Shaping a minibinder for a DUF4376 domain-containing protein

A tyrosine, with a ring to lean against and a hydroxyl for hydrogen bonding, marks a mostly helical site on our target, a DUF4376 domain-containing protein.

Target sequence: MGHRALVAYRRPDHLYDLRYSHWGGDDLALVDGIDAQTPLADGRVDGDLLADSIARERILSDHLDPRTYEALYLVAPGEEYVVDAYQVCWLEWGDGRDGSRGAIVAVEHEDDRAVRIWFRATKTVLGDAIEMGALSRRAAQAYLEARVREDRDGTIYTYGTDEYEPPPDCWPDDDPENGVQ

Starting minibinder: GDWFYEFLKRSPDYKKALRQLIELAKEFDFGDGDNEEEFVKYLEVVLDVAIKIAERKFEDEDR

A model of the two together, with the target as the first chain:
Amino acid sequence: MGHRALVAYRRPDHLYDLRYSHWGGDDLALVDGIDAQTPLADGRVDGDLLADSIARERILSDHLDPRTYEALYLVAPGEEYVVDAYQVCWLEWGDGRDGSRGAIVAVEHEDDRAVRIWFRATKTVLGDAIEMGALSRRAAQAYLEARVREDRDGTIYTYGTDEYEPPPDCWPDDDPENGVQ
Amino acid sequence: GDWFYEFLKRSPDYKKALRQLIELAKEFDFGDGDNEEEFVKYLEVVLDVAIKIAERKFEDEDR
């Protein structure tokens, strides 16, 4: 058991090398640990690659299982090792068979606890409402997705299947071209 | 983390708010737009209760 994270290091060719962190999903610990002197945060990021040279749009659909990972870090070594951190949110209350619906929400070190509390509390209330027959899974998921998208500017994605249209190429990064709400 | 959500489920305030939501759901036939809007408004009251309980728990632990 752990607080699993994916850490994606942007290459000069703008593809990504993907690594694993067993505890990196806990309290955004890697934001301050990753820099040019300690690119793997003194061993908190696994030295072995999960994947190399993957396209930016494939990180979510092909690798970021929202049932497995709690955080995603995008590291830009060529930009002074700037680290962008995201909380991963699983948007379902059951077993996805061919895929899984998730979201990433950009978080700052100071706000990560508030976002975690909000999401976990919301997920719990909706789950209890489903279990007690007050709300269908479909309605609960639609409500949750709307709150993540509208209140937290989260990016919704589908992992592991091409039956859903995945989130568009608008990764939550500093580029405003795709993030207009 | 996980024990916080078990703490939430045992809170008397949360249990009361959730029961009121469930009773409201029994009175509504979902599919009527007015009923759905009223249900969502109360659902958001329950959400706010749950979030505040969880926030207070973290504040107490910081002490």

That tyrosine is Y143. Target residues named here are all numbered above 100, while the binder's run from 1 to 63. The binder's first helix meets T124 and D128, its second reaches M132 and A134, and its third runs from Y143 past V125 to R113.

Every structure and binding effect here comes from a predictive model, not from measurement. Each mutant is made from, and compared with, the best design so far, called the incumbent.

1. What happens with A25L in the second helix and L43->I in the third? Prediction: computed binding goes down sharply. The A25->L substitution preserves contact with A134, but I43 keeps Y143 while losing L126, and E44's hydrogen bond to Y143 disappears. Branching near the backbone may fit position 43 poorly, though neither substitution is tested alone.

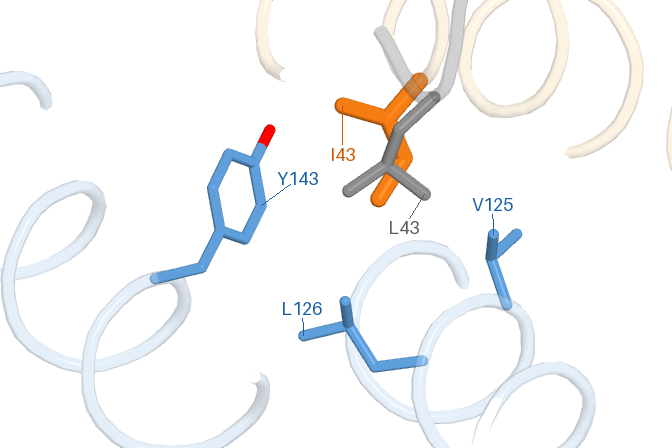
Binder substitution L43->I, with the old side chain gray, the new one orange, and target V125, L126 and Y143 blue. Only one of the repeated predictions is pictured each time, with dashes for its possible hydrogen bonds; the text goes by what most predictions agree on, which may be fewer bonds.

2. How do F39->H and L47->A, both in the third helix, fare? Prediction: the mutant underperforms badly in silico. F39 touches A134 in the incumbent, and L47 nestles among T122, V125 and Y143; the mutant cannot be placed reliably. Alanine plausibly leaves that largely nonpolar patch unfilled.

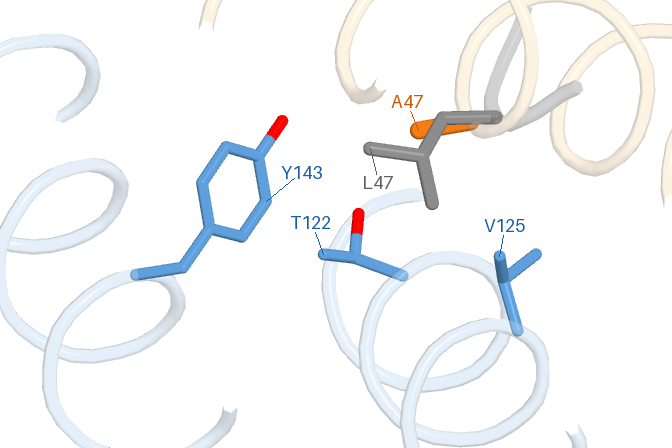
Binder L47->A beside target T122, V125 and Y143.

3. What if Y5->K and F39->R bring positive charge to the first and third helices? Prediction: computed binding is essentially unchanged, and the incumbent stays. Position 5 lets go of T124 and position 39 of A134. The binder adopts a different pose, so these lost contacts alone cannot explain the outcome.

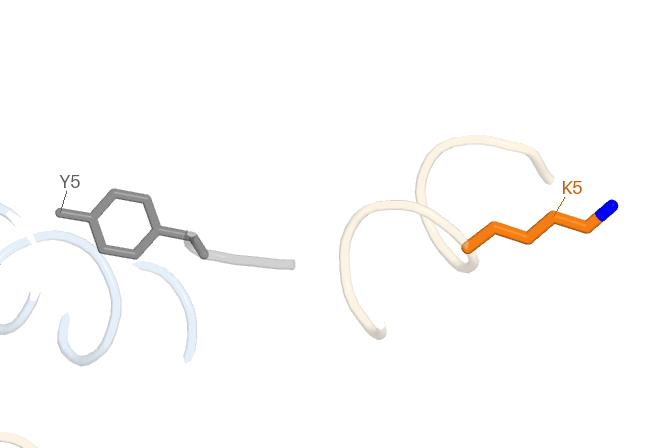
Binder Y5->K, with the old binder overlaid on the new pose.

4. What do L43->M and A50->L do to the third helix? Prediction: the modelled interface deteriorates. M43 trades L126 and Y143 for L135, while L50 presses against V125, which alanine only grazes. The added bulk may be what shifts the binder, which loses the salt bridge from K9 to D128.

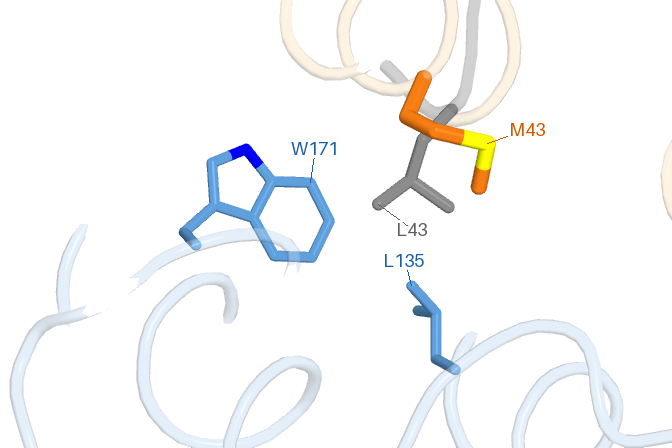
Binder L43->M near target L135 and W171, with the old binder overlaid on the new pose.

5. And F39->W with D62->E, near the binder's end? Prediction: the pair is tolerated in silico, without displacing the incumbent. W39 loses A134, while the longer E62 keeps the R113 salt bridge, adds another to R116 and touches I117. The pose shifts and K9 parts from D128, so gains and losses may cancel.

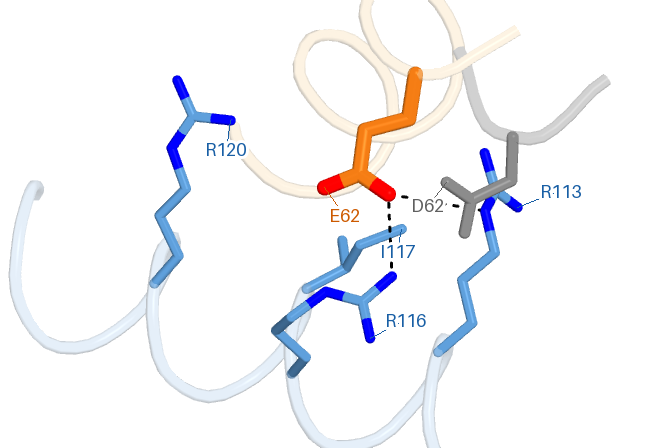
Binder D62->E near target R113, R116 and I117, with the old binder overlaid on the new pose.

6. How does the third helix take L43->Y and F58->N? Prediction: these are expected to weaken binding greatly. No dependable pose remains to show L43's contacts with L126 and Y143, or F58's with R113 and I117, being replaced. Tyrosine may crowd its site, and asparagine offers little nonpolar surface.

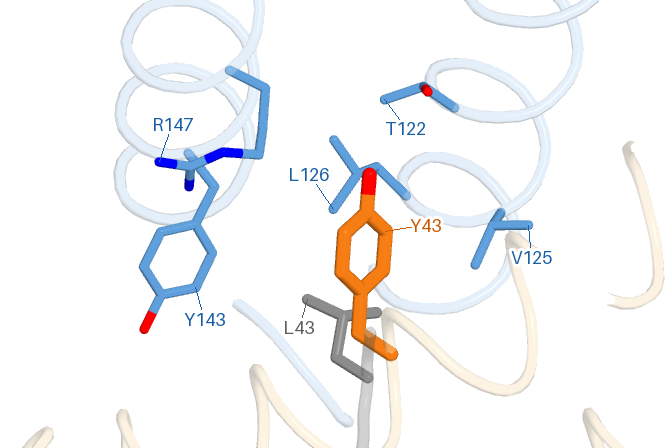
Binder L43->Y among target V125, L126, Y143 and R147.

7. What about the neighbours A50->E and I51->L? Prediction: computed binding falls steeply. In the incumbent, A50 skims A121 and V125 while I51 rests on W118; the mutant's placement is uncertain. Burying a charge beside nonpolar residues is a likely cost, although leucine may contribute.

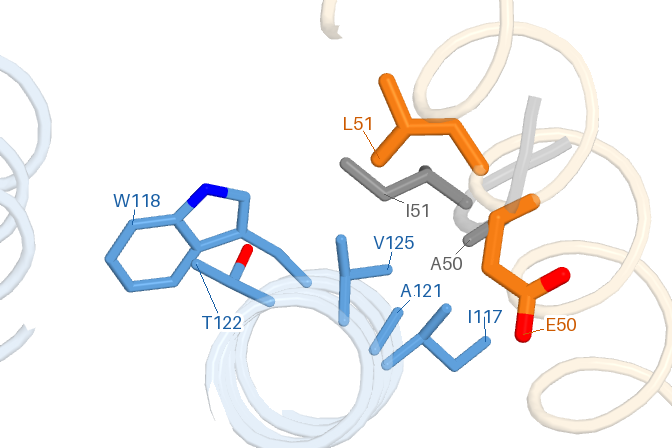
Binder A50->E and I51->L near target W118, A121 and V125, with the mutant overlaid on the earlier pose.

8. What follows from L21->Y in the second helix and V40->I in the third? Prediction: the modelled interface improves, making this the incumbent. Where leucine has no lasting contact, Y21 lies against A134 and hydrogen-bonds to its backbone. I40 settles against Y143, which valine hardly reaches. Extra reach at either position could outweigh F39's loss of A134.

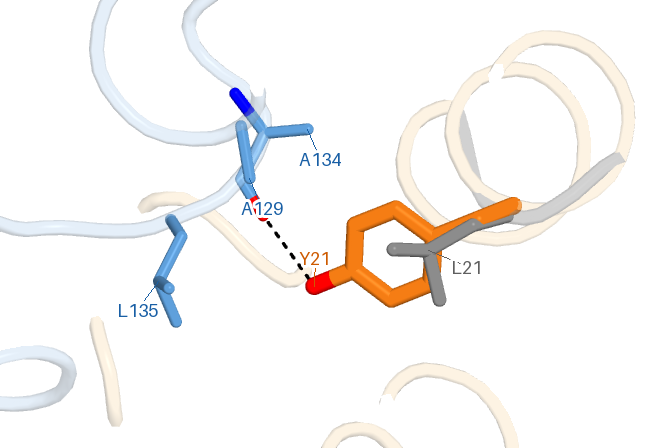
Binder L21->Y beside target A129, A134 and L135.

9. What comes of F30->L in a loop and V46->A in the third helix? Prediction: the pair is very damaging in silico. The incumbent's F30 only brushes A134, while V46 sits against V125. With the mutant's pose unresolved, reduced cover over V125 is only a suspected cause.

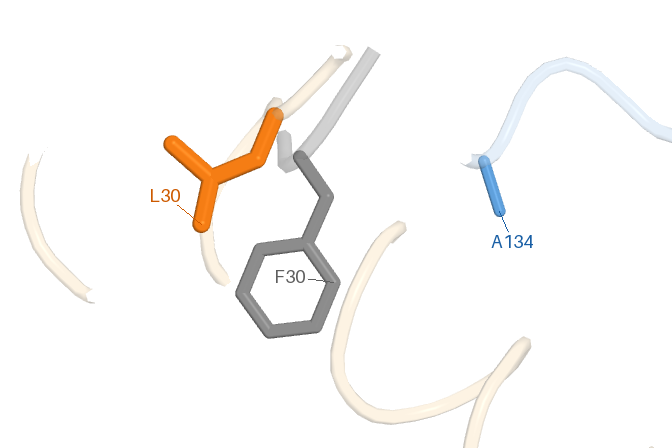
Binder F30->L beside target A134.

10. What if F39->H and I51->T make the third helix more polar? Prediction: computed binding goes up, and both are carried forward. Position 39 loosens from L135, and position 51 leaves W118 to graze I117 and A121. Elsewhere L18 gains M132 and F30 gains A139, while Y21 loses its hydrogen bond. These contacts do not clearly explain the gain, but histidine's acceptance here points suspicion at L47->A in mutant 2.

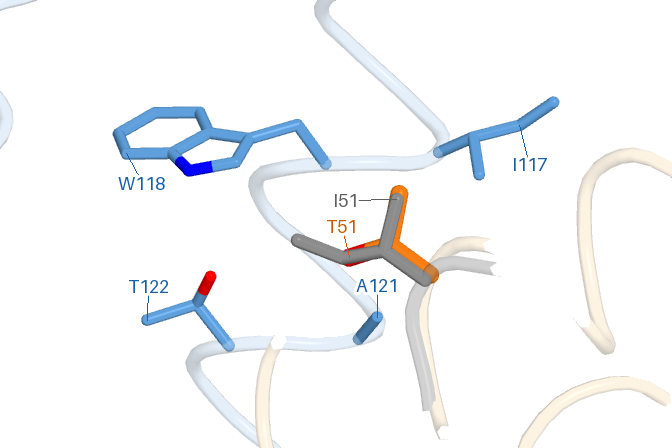
Binder I51->T beside target I117, W118, A121 and T122.

11. Does it matter if Y5->F removes a hydroxyl and F30->Y adds one? Prediction: computed binding holds about level, so the incumbent remains. F5 retains T124 and adds R120, and Y30 keeps L135 and A139. The rings seem to matter more than the hydroxyls.

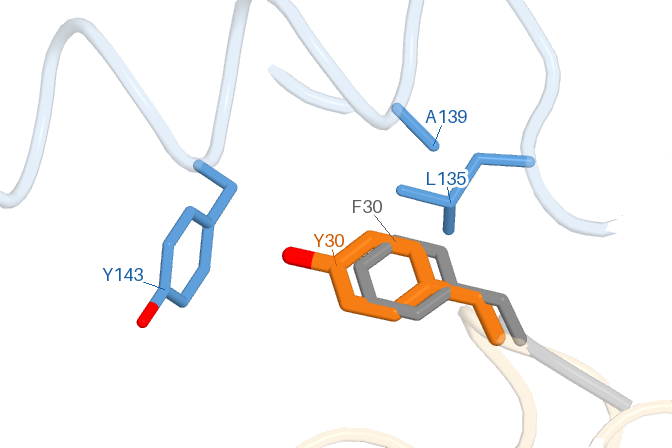
Binder F30->Y beside target L135, A139 and Y143.

12. How about E55->W in the third helix and E59->G just beyond it? Prediction: the mutant outperforms in silico and becomes the incumbent. E55 meets only I117, whereas W55 spreads across R113, A114 and I117. G59 lightly brushes R113 and I117, replacing a glutamate with no stable contact. Tryptophan's broad ring plausibly suits both arginine and nonpolar neighbours, though glycine may share the credit.

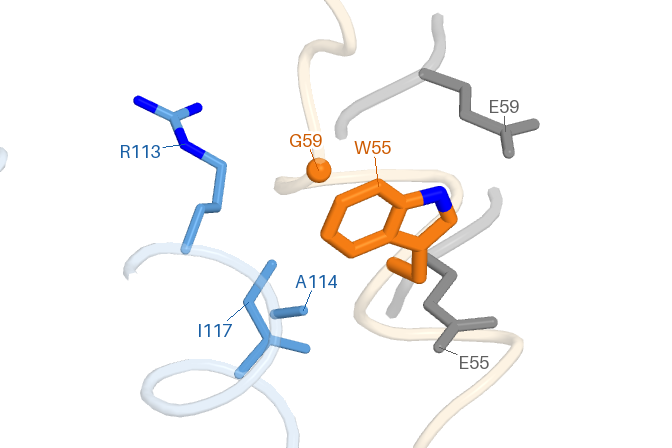
Binder E55->W and E59->G beside target R113, A114 and I117.

13. Where do L18->H in the second helix and L43->Q lead? Prediction: the modelled interface deteriorates severely. The incumbent sets L18 against D128 and L43 against L126 and Y143, but the mutant finds no convincing arrangement. Polar groups may be costly to bury where these leucines sit.

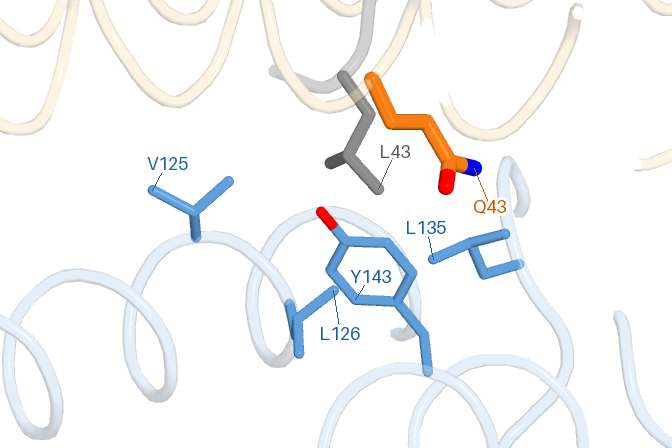
Binder L43->Q near target L126 and Y143, with the mutant overlaid on the earlier pose.

14. What should we expect of Y5->S with G59->D? Prediction: computed binding drops a long way. S5 abandons T124, while D59 forms a salt bridge and backbone hydrogen bond with R113 and touches I117. The binder shifts, and F4 and L8 lose their hold around R120, A121 and T124. The new bonds apparently cannot repay a loosened first helix.

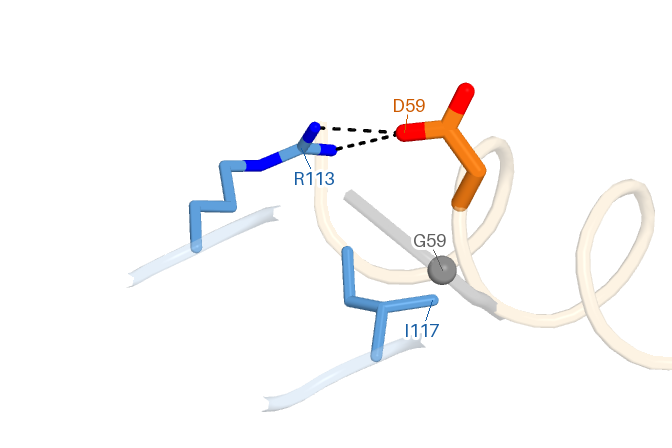
Binder G59->D near target R113 and I117, with the old binder overlaid on the new pose.

15. And if Y5->S comes with Y21->F instead? Prediction: this is expected to weaken binding. Serine keeps contact with T124 this time, and F21 retains A134 while exchanging A129 for L135. The smaller side chain at 5 or the missing hydroxyl at 21 could be responsible; the contacts do not decide.

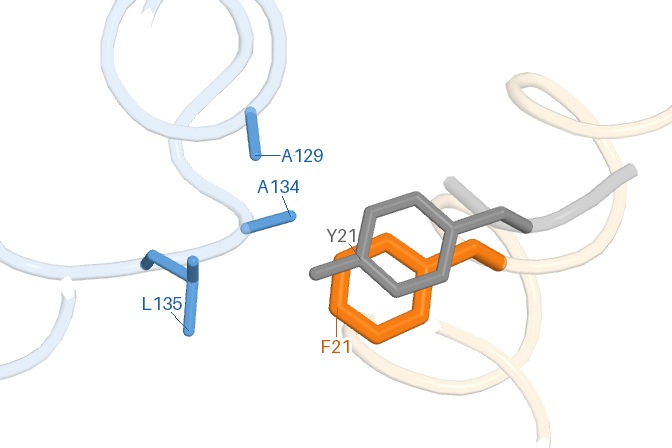
Binder Y21->F beside target A129, A134 and L135.

16. What is the effect of L18->E and L47->M? Prediction: the mutant underperforms heavily in silico. M47 keeps leucine's partners and adds L126. E18 touches M132 but puts negative charge beside D128, where leucine is neutral. Repulsion is the likelier culprit, though Y21 also loses A134 and I22 loses M132.

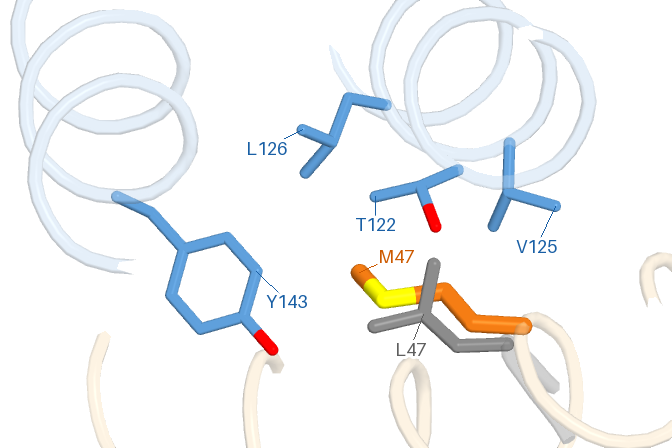
Binder L47->M among target T122, V125, L126 and Y143.

17. How do W55->M and G59->L fare? Prediction: they are computed to be highly damaging. The ring covering R113, A114 and I117 is gone, leucine replaces a glycine at the edge of that patch, and no trustworthy pose emerges. Lost surface, crowding or reduced backbone freedom could each contribute.

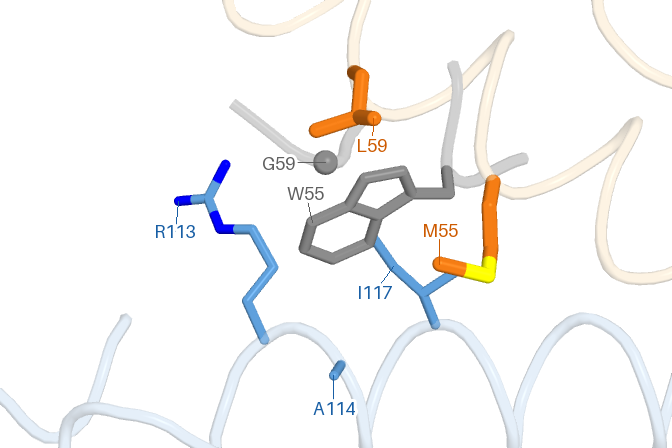
Binder W55->M and G59->L near target R113, A114 and I117, with the mutant overlaid on the earlier pose.

The best design overall is mutant 12, which far outperforms the start in silico. It carries L21->Y, F39->H, V40->I, I51->T, E55->W and E59->G.

Final sequence: GDWFYEFLKRSPDYKKALRQYIELAKEFDFGDGDNEEEHIKYLEVVLDVATKIAWRKFGDEDR

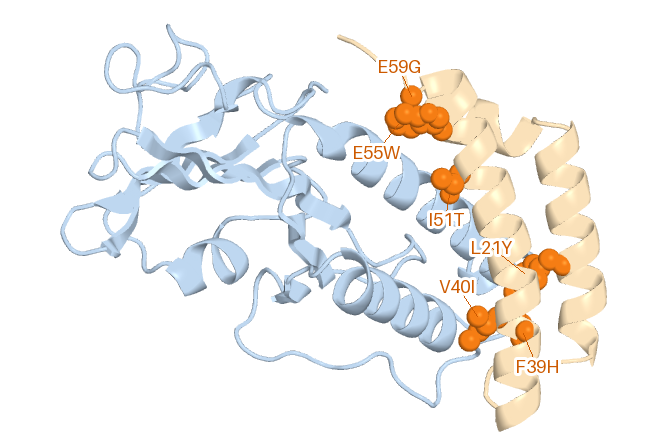
The final complex, with the target pale blue, the binder pale orange, and side chains that differ from the start as orange spheres.

What, then, does this target want? The predictions favor a nonpolar centre, with binder I40, L43, V46 and L47 covering target T122, V125, L126 and Y143, and E44 hydrogen-bonding to that tyrosine. Around target D128, they favor K9 for a salt bridge, Y14 for a hydrogen bond and an uncharged leucine at 18.

At the margins, the favored side chains are aromatic: binder F4 and Y5 along R120 to T124, Y21 and F30 around A134 and L135, and W55 and F58 over R113 and I117, followed by glycine at 59. Positions 39 and 51 can be polar.

Because the substitutions come in pairs, individual blame is tentative. Still, the predictions argue against replacing L43, shrinking 46 or 47, placing an acid at 18 or 50, and removing the rings at 55 or 58.